Transglycosylase SLT domain-containing protein from Stenotrophomonas maltophilia belongs to a family that cuts the glycan strands of bacterial cell walls. The binding site considered here poses a mixed chemical problem. Greasy and aromatic side chains offer surface that a binder can cover, but arginines and acidic residues sit among them, and a buried charge without a partner is costly. A binder therefore has to supply hydrophobic contact and well-placed polar groups on the same face. Both the structures and the binding effects below are computed, presumably reasonable guesses from a structure prediction model, and none has been measured.

Target sequence: MMASTHDRKEVLDIIEKQAGRSGIPREDFLRFAYIETGGTFNPDANNTKSGAKGLFQFVPTTAKEFGLTGHEFDPVANTRAAADLYERNRDQIVNRSEKTGRPFLSGAAEPNGMDMYLAHQQGGGGYASIQSAIATGEFSRDDTRKNLVNNISSRDFER

Starting binder, 93 residues: MKKEEAKAEIYKIFLEFAKQINPESMSIEEEMELFDKFAEKIEKLMDSFGGIKLNELRRYIAEKLFKDEELDEQTKIVFIYALIELLSVLSKR

Modelled complex:
Amino acid sequence: MMASTHDRKEVLDIIEKQAGRSGIPREDFLRFAYIETGGTFNPDANNTKSGAKGLFQFVPTTAKEFGLTGHEFDPVANTRAAADLYERNRDQIVNRSEKTGRPFLSGAAEPNGMDMYLAHQQGGGGYASIQSAIATGEFSRDDTRKNLVNNISSRDFER
Amino acid sequence: MKKEEAKAEIYKIFLEFAKQINPESMSIEEEMELFDKFAEKIEKLMDSFGGIKLNELRRYIAEKLFKDEELDEQTKIVFIYALIELLSVLSKR
Repeated sequence: MMASTHDRKEVLDIIEKQAGRSGIPREDFLRFAYIETGGTFNPDANNTKSGAKGLFQFVPTTAKEFGLTGHEFDPVANTRAAADLYERNRDQIVNRSEKTGRPFLSGAAEPNGMDMYLAHQQGGGGYASIQSAIATGEFSRDDTRKNLVNNISSRDFER
Repeated sequence: MKKEEAKAEIYKIFLEFAKQINPESMSIEEEMELFDKFAEKIEKLMDSFGGIKLNELRRYIAEKLFKDEELDEQTKIVFIYALIELLSVLSKR
């Protein structure tokens, strides 16, 4: 593992502090950072293939959108941008559910950790595509299953 | 072990993971332990025969899940969530 510019305790404290300030469940934020860094919580994590950088692995286009460009390896800045992204994703799936009347994928009355991670990984559009396939009854069709298989991840799995 | 046998074994390991992972009933620390344990098991099999690519696993596992007529629709959704989580962990290790 690459040496981190911050120790693990410092990074965990940054994540939990931001979660508290933003009203994000600590479990969600810790899960996201854990997964994005492969369990290391290394704020210097850098995927040279995808361009994903830092604690929450922002790709260049998303980093620019959230004002993170040039600061991706600063765990405080990266975590704040991740909180903004979390809130946007939550708004998108809540608004879509209200507009369409479709239930959240978890089946819960409000988005839970499953919904929020799916929205994070797949984007709001990918989340909505899965919801639509289920709601229209097309989930059992072979061509619908092939489409979902092809669209489960929009990110390259390099390994 | 042949590559197809390795993929079939990875699928069994994935199902064990998917049945245990439950963010509503376990602490995040318990989730991380499961991630570490199952990612390590799968990595060993991925490396066995010149490397199985993660996208190859994604397609193989998702297709087997979608075709499994013994799983109800909600269980398939939960297992797709588990798949995305585990692939994401593996992709970053």

The starting binder met the target mainly through helices 2, 3 and 4. On helix 2, Ile28 lay against the target's Glu27, Leu30 and Arg31, while Met32 covered Tyr34 and Phe41. Leu54 and Phe66 on helix 3 reached Phe157 and Phe139 respectively. Helix 4 ran Ile77, Tyr81, Ile84 and Leu87 across a largely hydrophobic stretch, and its Lys92 paired with Glu36. This was the first working design.

The L54W/I84M/L90Y mutant was predicted to weaken binding severely, so the working design stayed as it was. Leu54 had touched the target's Phe157 and Arg159 and shared a backbone-backbone hydrogen bond with Arg159; Trp54 kept only the Arg159 contact. Met84 held on to Gln121 and Ile152 and added Leu118. At position 90 the backbone hydrogen bond to Arg159 disappeared, and Tyr90 merely grazed that residue. On helix 2, Met32 and Asp36 lost their hydrogen bonds to Tyr34. Two bulky aromatics probably disturbed the fit, though the three substitutions were not separated.

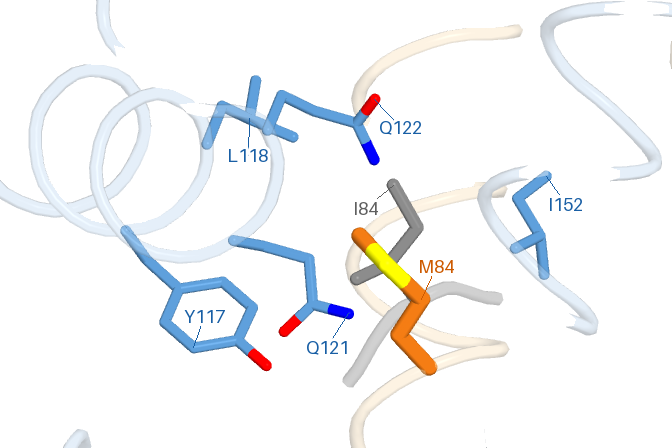
Close-up of I84M on the binder, with the old side chain in gray, the new one in orange and the target's Tyr117, Leu118, Gln121, Gln122 and Ile152 in blue. Here and below, any dashes link polar atoms that lie close in one sampled model; the text goes by what most predictions agree on, which may be fewer bonds.

I28Y, a single substitution on helix 2, was predicted to weaken binding and was not kept. Tyr28 still lay against the target's Leu30 and Arg31, reached Phe41, and gained a backbone hydrogen bond to Glu27. In exchange, the binder's Glu29 lost its salt bridge with Arg26, and Met32 lost Phe41. The larger aromatic ring likely displaced its neighbors, so new contact at position 28 came at their expense.

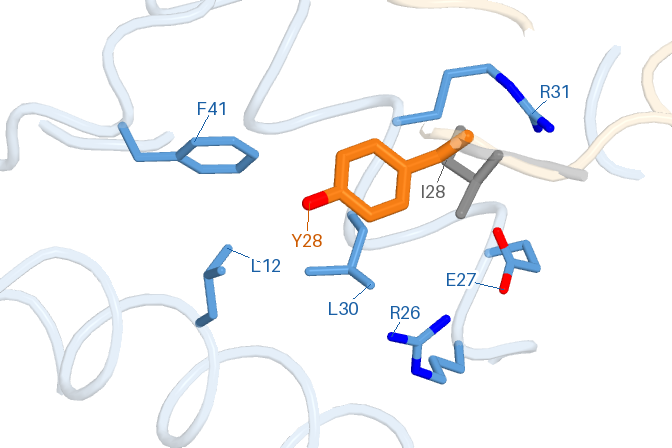
Close-up of I28Y on the binder, with the target's Leu12, Arg26, Glu27, Leu30, Arg31 and Phe41.

For the E24D/I77L/E85D mutant, predicted binding was about unchanged, and the working design stood. Glu24 had only brushed the target's Asn112, and Asp24 touched nothing steadily. Leu77 kept Ile134 but exchanged Leu105 for Phe139, while Asp85 stayed against Ile35 and Tyr117. The binder's Gln74 lost its hydrogen bond to the backbone of Leu105, and Val78 lost Met114. All three substitutions preserved charge or greasiness, which may be why so little changed overall.

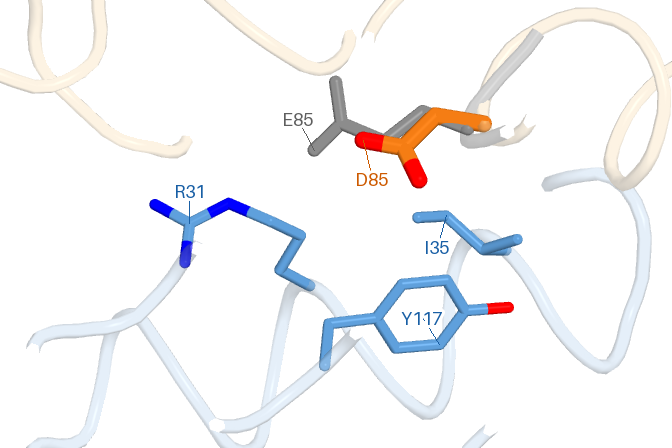
Close-up of E85D on the binder, with the target's Arg31, Ile35 and Tyr117.

L54V left predicted binding roughly where it was and was not carried forward. Val54 repeated everything Leu54 had done: contact with the target's Phe157 and Arg159, plus the backbone-backbone hydrogen bond with Arg159. Valine is smaller but still hydrophobic, and that seems to have been enough here.

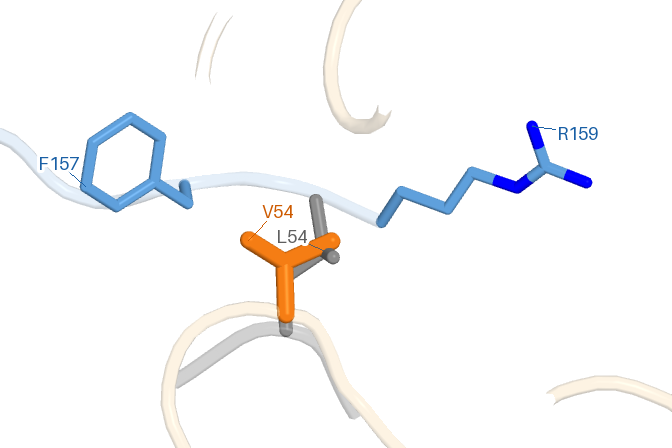
Close-up of L54V on the binder, with the target's Phe157 and Arg159.

The M32D/K67E/I77L mutant was predicted to weaken binding drastically, and the working design was retained. The model no longer settled on a trustworthy arrangement of the complex, so there are no new contacts to interpret. Beforehand, Met32 had covered the target's Tyr34 and Phe41 and made a backbone hydrogen bond to Tyr34, Ile77 had sat against Leu105 and Ile134, and Lys67 had no steady partner. A charged aspartate in place of a greasy methionine is a plausible cause, but this mutant alone cannot prove it.

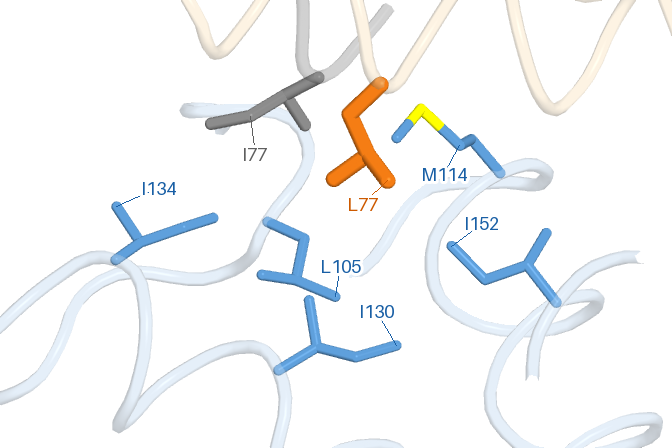
Close-up of I77L on the binder, with the target's Leu105, Met114, Ile130, Ile134 and Ile152.

E73W was predicted to weaken binding, and the glutamate stayed. Glu73 had only skimmed the target's Ile134 and Phe139, whereas Trp73 pressed firmly against both. Yet Met32 and Asp36, far away on helix 2, lost their hydrogen bonds to Tyr34, and Glu85 lost Tyr117. Ile84, Ser88 and Lys92 picked up some contacts with Tyr117, Ile35 and Thr37. The large indole probably bought local contact by shifting the binder elsewhere.

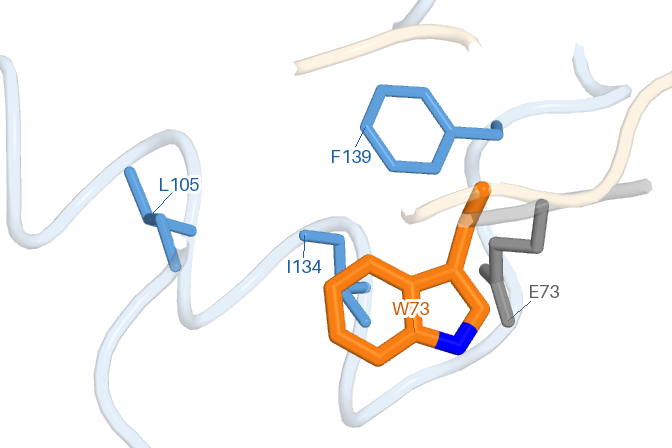
Close-up of E73W on the binder, with the target's Leu105, Ile134 and Phe139.

Next came the D36E/S88A/L90F mutant, which was predicted to weaken binding and was set aside. Glu36 still hydrogen bonded to the target's Tyr34. Ala88 could not replace the serine's hydrogen bond to Tyr117, because its side chain has no polar group. Phe90 only grazed Arg159, and the backbone hydrogen bond from position 90 was gone. Met32 also lost its backbone hydrogen bond to Tyr34, and Tyr81 lost Leu118. The blame cannot be divided among the three substitutions.

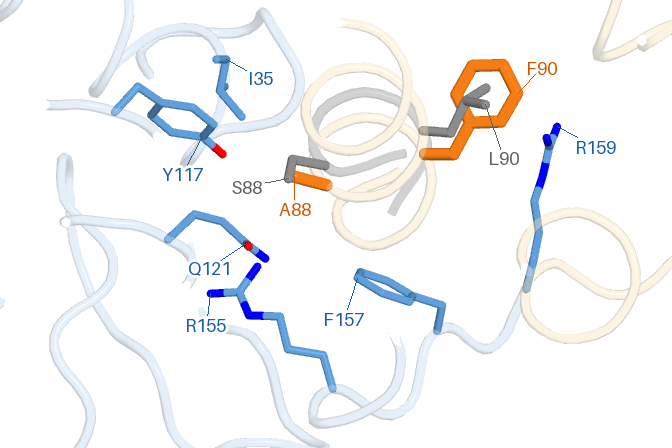
Close-up of S88A and L90F on the binder, with the target's Ile35, Tyr117, Gln121, Arg155, Phe157 and Arg159.

I28L was predicted to weaken binding, leaving the working design in place. Leu28 kept the target's Leu30 and Arg31 and made a backbone hydrogen bond to Glu27. As with I28Y, however, Glu29 lost its salt bridge with Arg26 and Met32 lost Phe41. Pro23 and Lys67 gained contact with Met114 and Arg145. Leucine is as greasy as isoleucine but branches differently, so shape rather than hydrophobicity probably mattered at this position.

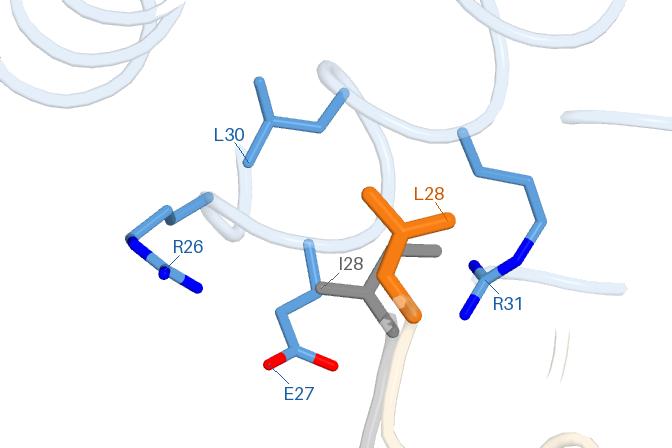
Close-up of I28L on the binder, with the target's Arg26, Glu27, Leu30 and Arg31.

In the L87R mutant, binding was predicted to weaken, so Leu87 remained. The leucine had rested against the target's Phe157. Arg87 kept that contact and formed a salt bridge with Asp156, while the binder's Arg58 gained a hydrogen bond to Ser153. Against this, Leu54 lost Phe157. An added salt bridge did not pay for the change, perhaps because the charged side chain suits this greasy spot poorly.

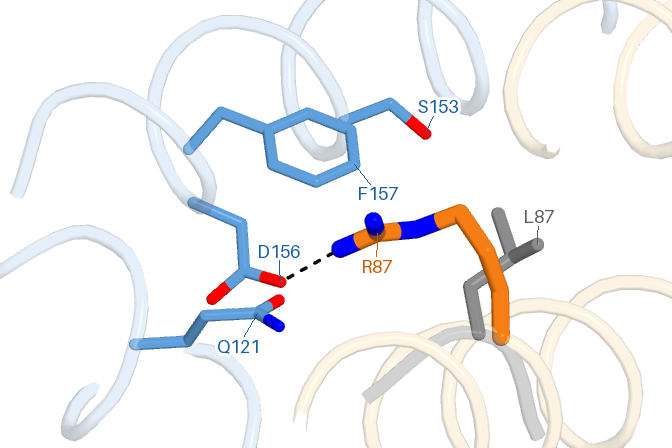
Close-up of L87R on the binder, with the target's Gln121, Ser153, Asp156 and Phe157.

The F66L/E73D/E85Q mutant was predicted to strengthen binding, and all three substitutions were carried forward. Phe66 had touched the target's Phe139, Arg145 and Val149; Leu66 kept the first two and swapped Val149 for Leu148. Asp73 settled against Phe139, which Glu73 had only skimmed, and Gln85 stayed on Ile35 and Tyr117 without the negative charge. Lys67 now reached Arg145, and the side chain of Ser91 hydrogen bonded to the backbone of Asp156. A more compact set of side chains may have fitted better, but the gain belongs to the trio, not to any one member.

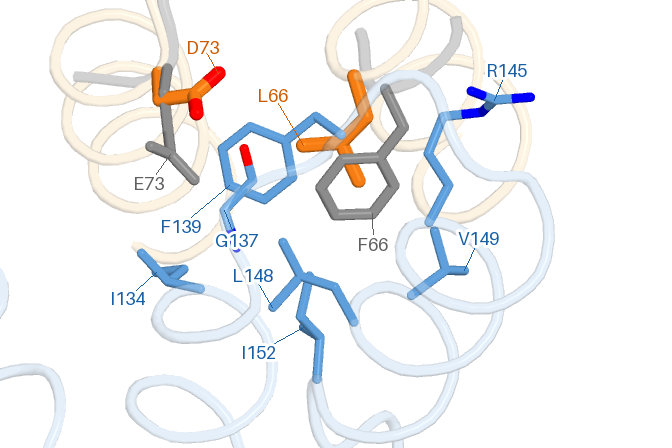
Close-up of F66L and E73D on the binder, with the target's Ile134, Gly137, Phe139, Arg145, Leu148, Val149 and Ile152.

Y81M, made on that updated design, was predicted to strengthen binding and joined it. Tyr81 had lain against the target's Met114, Tyr117 and Leu118. Met81 kept Met114 and Leu118, gave up Tyr117 and extended to Leu105 and Ser106. Around it, Ile84 gained Leu118, Ser88 moved against Tyr117, and Lys92 exchanged a hydrogen bond to the backbone of Glu36 for one to Gln57. As this was a single substitution, the gain can be assigned to it; methionine's flexible, greasy chain probably follows this surface better than a rigid ring.

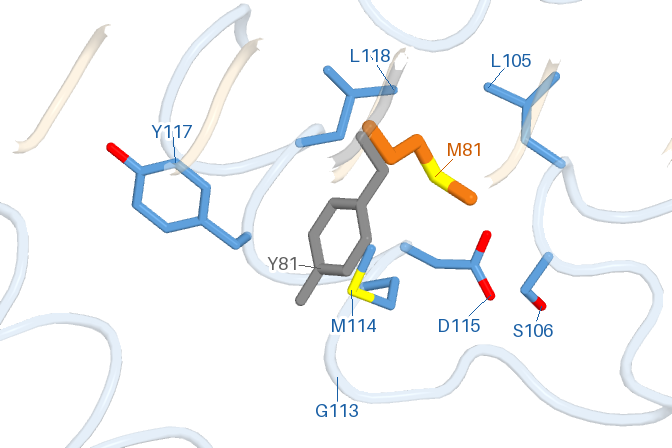
Close-up of Y81M on the binder, with the target's Leu105, Ser106, Gly113, Met114, Asp115, Tyr117 and Leu118.

With F14M/N55S/A82S, predicted binding hardly moved, and none of the three was kept. Residue 14 touched nothing before or after, and residue 82 only grazed the target's Met114 in both versions. Asn55 had shared a backbone-backbone hydrogen bond with Phe157, which Ser55 lost. Leu54 and Arg58 also lost hydrogen bonds, to Arg159 and to the backbone of Val149, while Glu63 and Ile80 gained contact with Val149 and Ile152. The contacts don't show clearly why those losses cost so little.

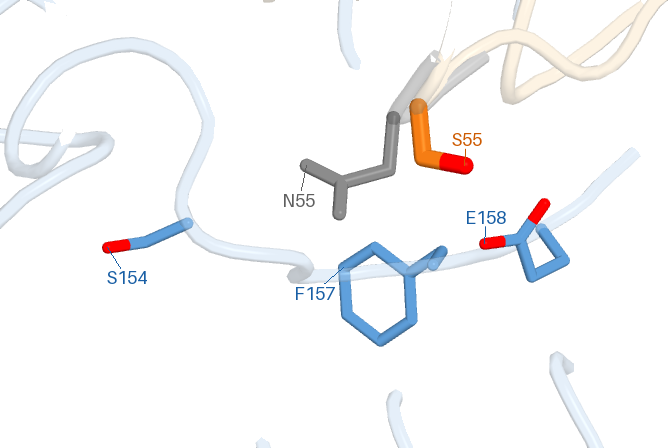
Close-up of N55S on the binder, with the target's Ser154, Phe157 and Glu158.

The P23K/I28V/D73N mutant was predicted to bind about as well as the working design, which was left unchanged. Lys23 gave up only Pro23's slight contacts with the target's Arg31 and Met114. Val28 reproduced isoleucine's contacts with Glu27, Leu30 and Arg31, and Asn73 stayed against Phe139 without aspartate's charge. Valine shares isoleucine's branching next to the backbone, which may explain why position 28 kept its contacts here.

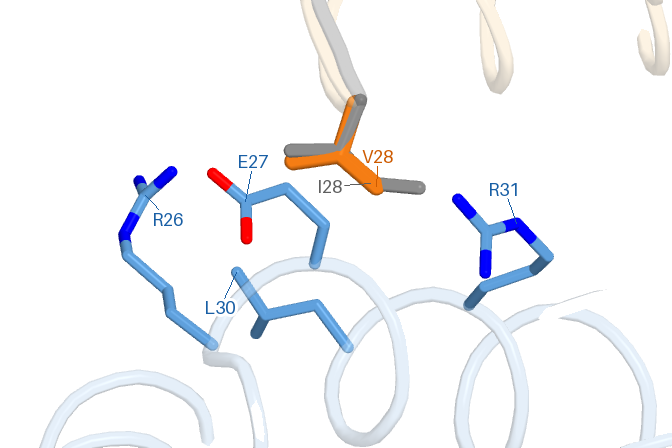
Close-up of I28V on the binder, with the target's Arg26, Glu27, Leu30 and Arg31.

E43M/N55G/Q74K also came out about level in predicted binding and was not adopted. Met43 lost both the contact and the salt bridge that Glu43 had made with the target's Arg159. Gly55 preserved the backbone-backbone hydrogen bond with Phe157. Lys74 only skimmed Ser106 and Gly107, whereas Gln74 had hydrogen bonded to the backbone of Leu105 and Ser106. Leu90's backbone hydrogen bond to Arg159 vanished too. These polar contacts may contribute little, or their losses may have been offset; the contacts can't settle which.

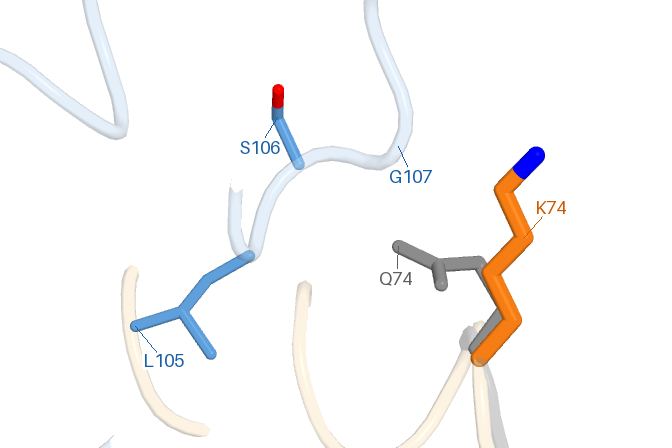
Close-up of Q74K on the binder, with the target's Leu105, Ser106 and Gly107.

K67E on its own produced no real change in predicted binding, and Lys67 stayed. The lysine had lain against the target's Arg145 despite their like charges. Glu67 kept the contact with a more compatible charge, but no salt bridge formed, which may be why nothing was gained. The result also makes K67E a less likely culprit in the collapse of M32D/K67E/I77L, although the background had changed since then.

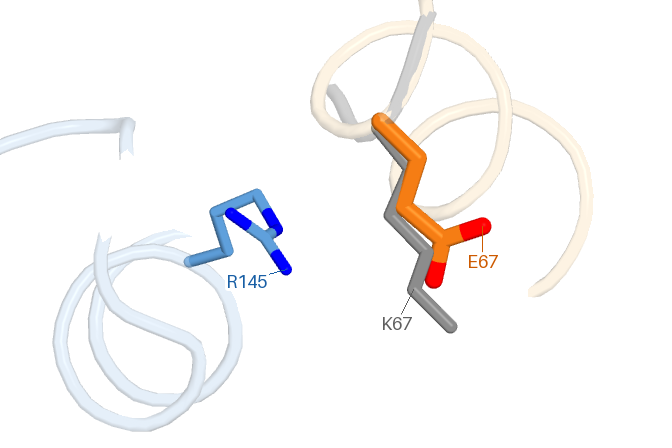
Close-up of K67E on the binder, with the target's Arg145.

The M32F/D47V/L87Y mutant was predicted to weaken binding, so the working design held. Phe32 kept the target's Tyr34 and Phe41, retained the backbone hydrogen bond to Tyr34 and added Leu30 and Arg31. Val47 lost a faint contact with Arg159. Tyr87 left Phe157 for Asp156, and Leu54 lost both Phe157 and its hydrogen bond with Arg159. Arg58 gained contacts with Ser153. The loss of greasy cover over Phe157 is a reasonable suspect, but the substitutions were not tested apart.

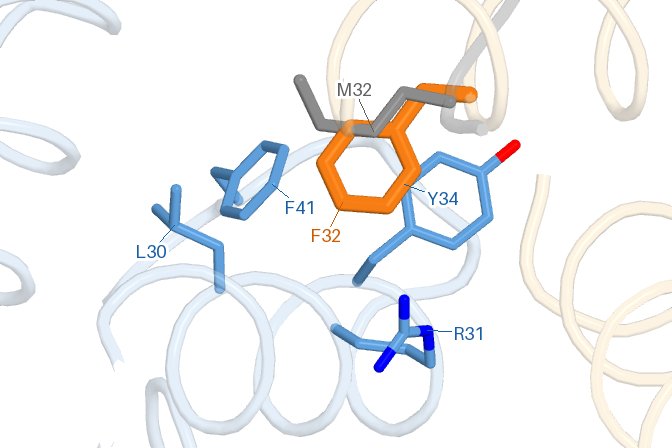
Close-up of M32F on the binder, with the target's Leu30, Arg31, Tyr34 and Phe41.

P23W/D36V/K92T was predicted to weaken binding and was dropped. Trp23 spread over the target's Arg31, Phe32, Ile35, Gly113, Met114 and Tyr117, and the whole binder shifted. Val36 could not renew the aspartate side chain's hydrogen bond to Tyr34. Thr92 gave up the salt bridge with Glu36 for contacts with Gly38 and Thr40. Backbone hydrogen bonds from Met32 and Asn55 were lost as well. Extra aromatic contact apparently did not compensate for the lost polar pairing, though no single substitution can be blamed.

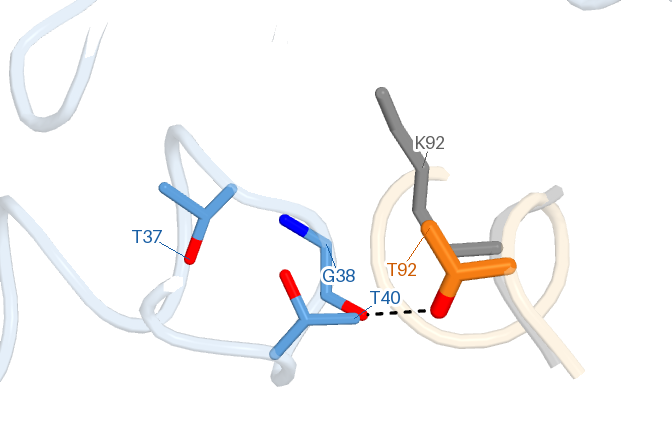
Close-up of K92T, with the old binder laid onto the new pose and the target's Thr37, Gly38 and Thr40 shown.

I77V was predicted to leave binding essentially the same, and isoleucine was retained. Val77 kept all of isoleucine's contacts, with the target's Leu105, Ile134 and Phe139. Pro23 gained Met114, and Glu24 gained a hydrogen bond to Asn112. A slightly smaller greasy side chain evidently still served at this spot.

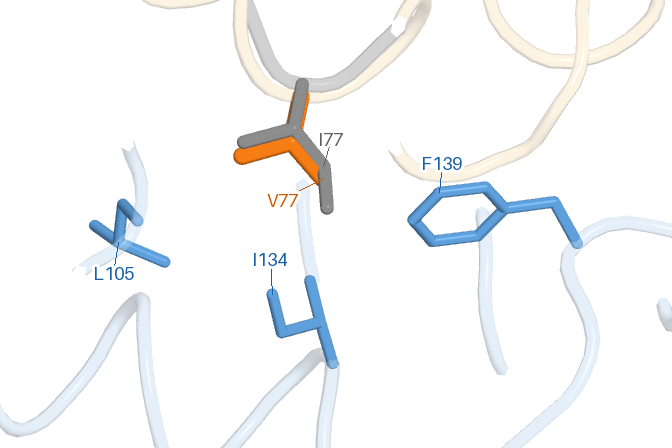
Close-up of I77V on the binder, with the target's Leu105, Ile134 and Phe139.

The best design overall was therefore the starting binder carrying F66L/E73D/E85Q/Y81M, predicted to bind more strongly than the start.

Final binder: MKKEEAKAEIYKIFLEFAKQINPESMSIEEEMELFDKFAEKIEKLMDSFGGIKLNELRRYIAEKLLKDEELDDQTKIVFIMALIQLLSVLSKR

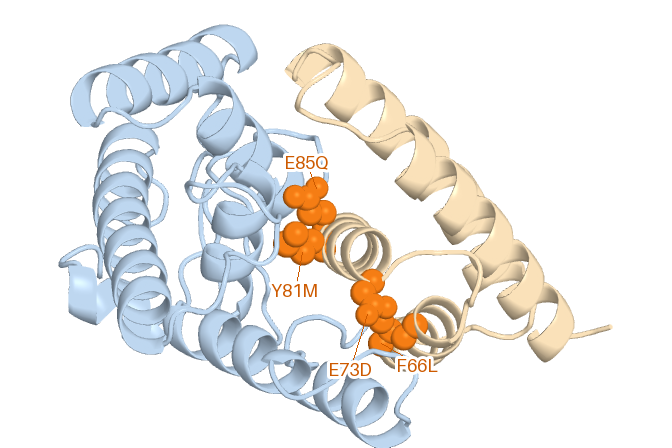
The whole final complex, with the target in pale blue, the binder in pale orange and the side chains that differ from the start as orange spheres.

What this target seems to want, as far as the predictions go, is a close-fitting greasy face with a few polar anchors. Position 28 favors a side chain branched next to the backbone: isoleucine served well and valine was tolerated in combination, while leucine and tyrosine each weakened predicted binding alone. Position 81 favors methionine over tyrosine, the clearest single gain. Positions 54 and 77 need modest hydrophobic residues, with valine acceptable at both. Position 87 is best left as leucine over the target's Phe157; arginine failed there alone, and tyrosine failed in company. Methionine at 32 looks valuable over Tyr34 and Phe41, though aspartate and phenylalanine were tried there only alongside other changes.

Leucine at 66, aspartate at 73 and glutamine at 85 are favored as a set. At 73, small polar residues were accepted and tryptophan was not. Among the polar anchors, Asp36 facing Tyr34, Ser88 facing Tyr117 and Lys92 facing Glu36 are worth keeping, with the caution that each was replaced only within a losing combination. Glu43 and Gln74 look more replaceable, and the charge at 67 made little difference.

The main thing to avoid is bulk added for its own sake. Large aromatics at 28 and 73 gained contacts yet weakened predicted binding, and those at 23, 54 and 90 appeared only in mutants that did worse. On this surface, the predictions favor keeping the whole interface in register over enlarging any one contact.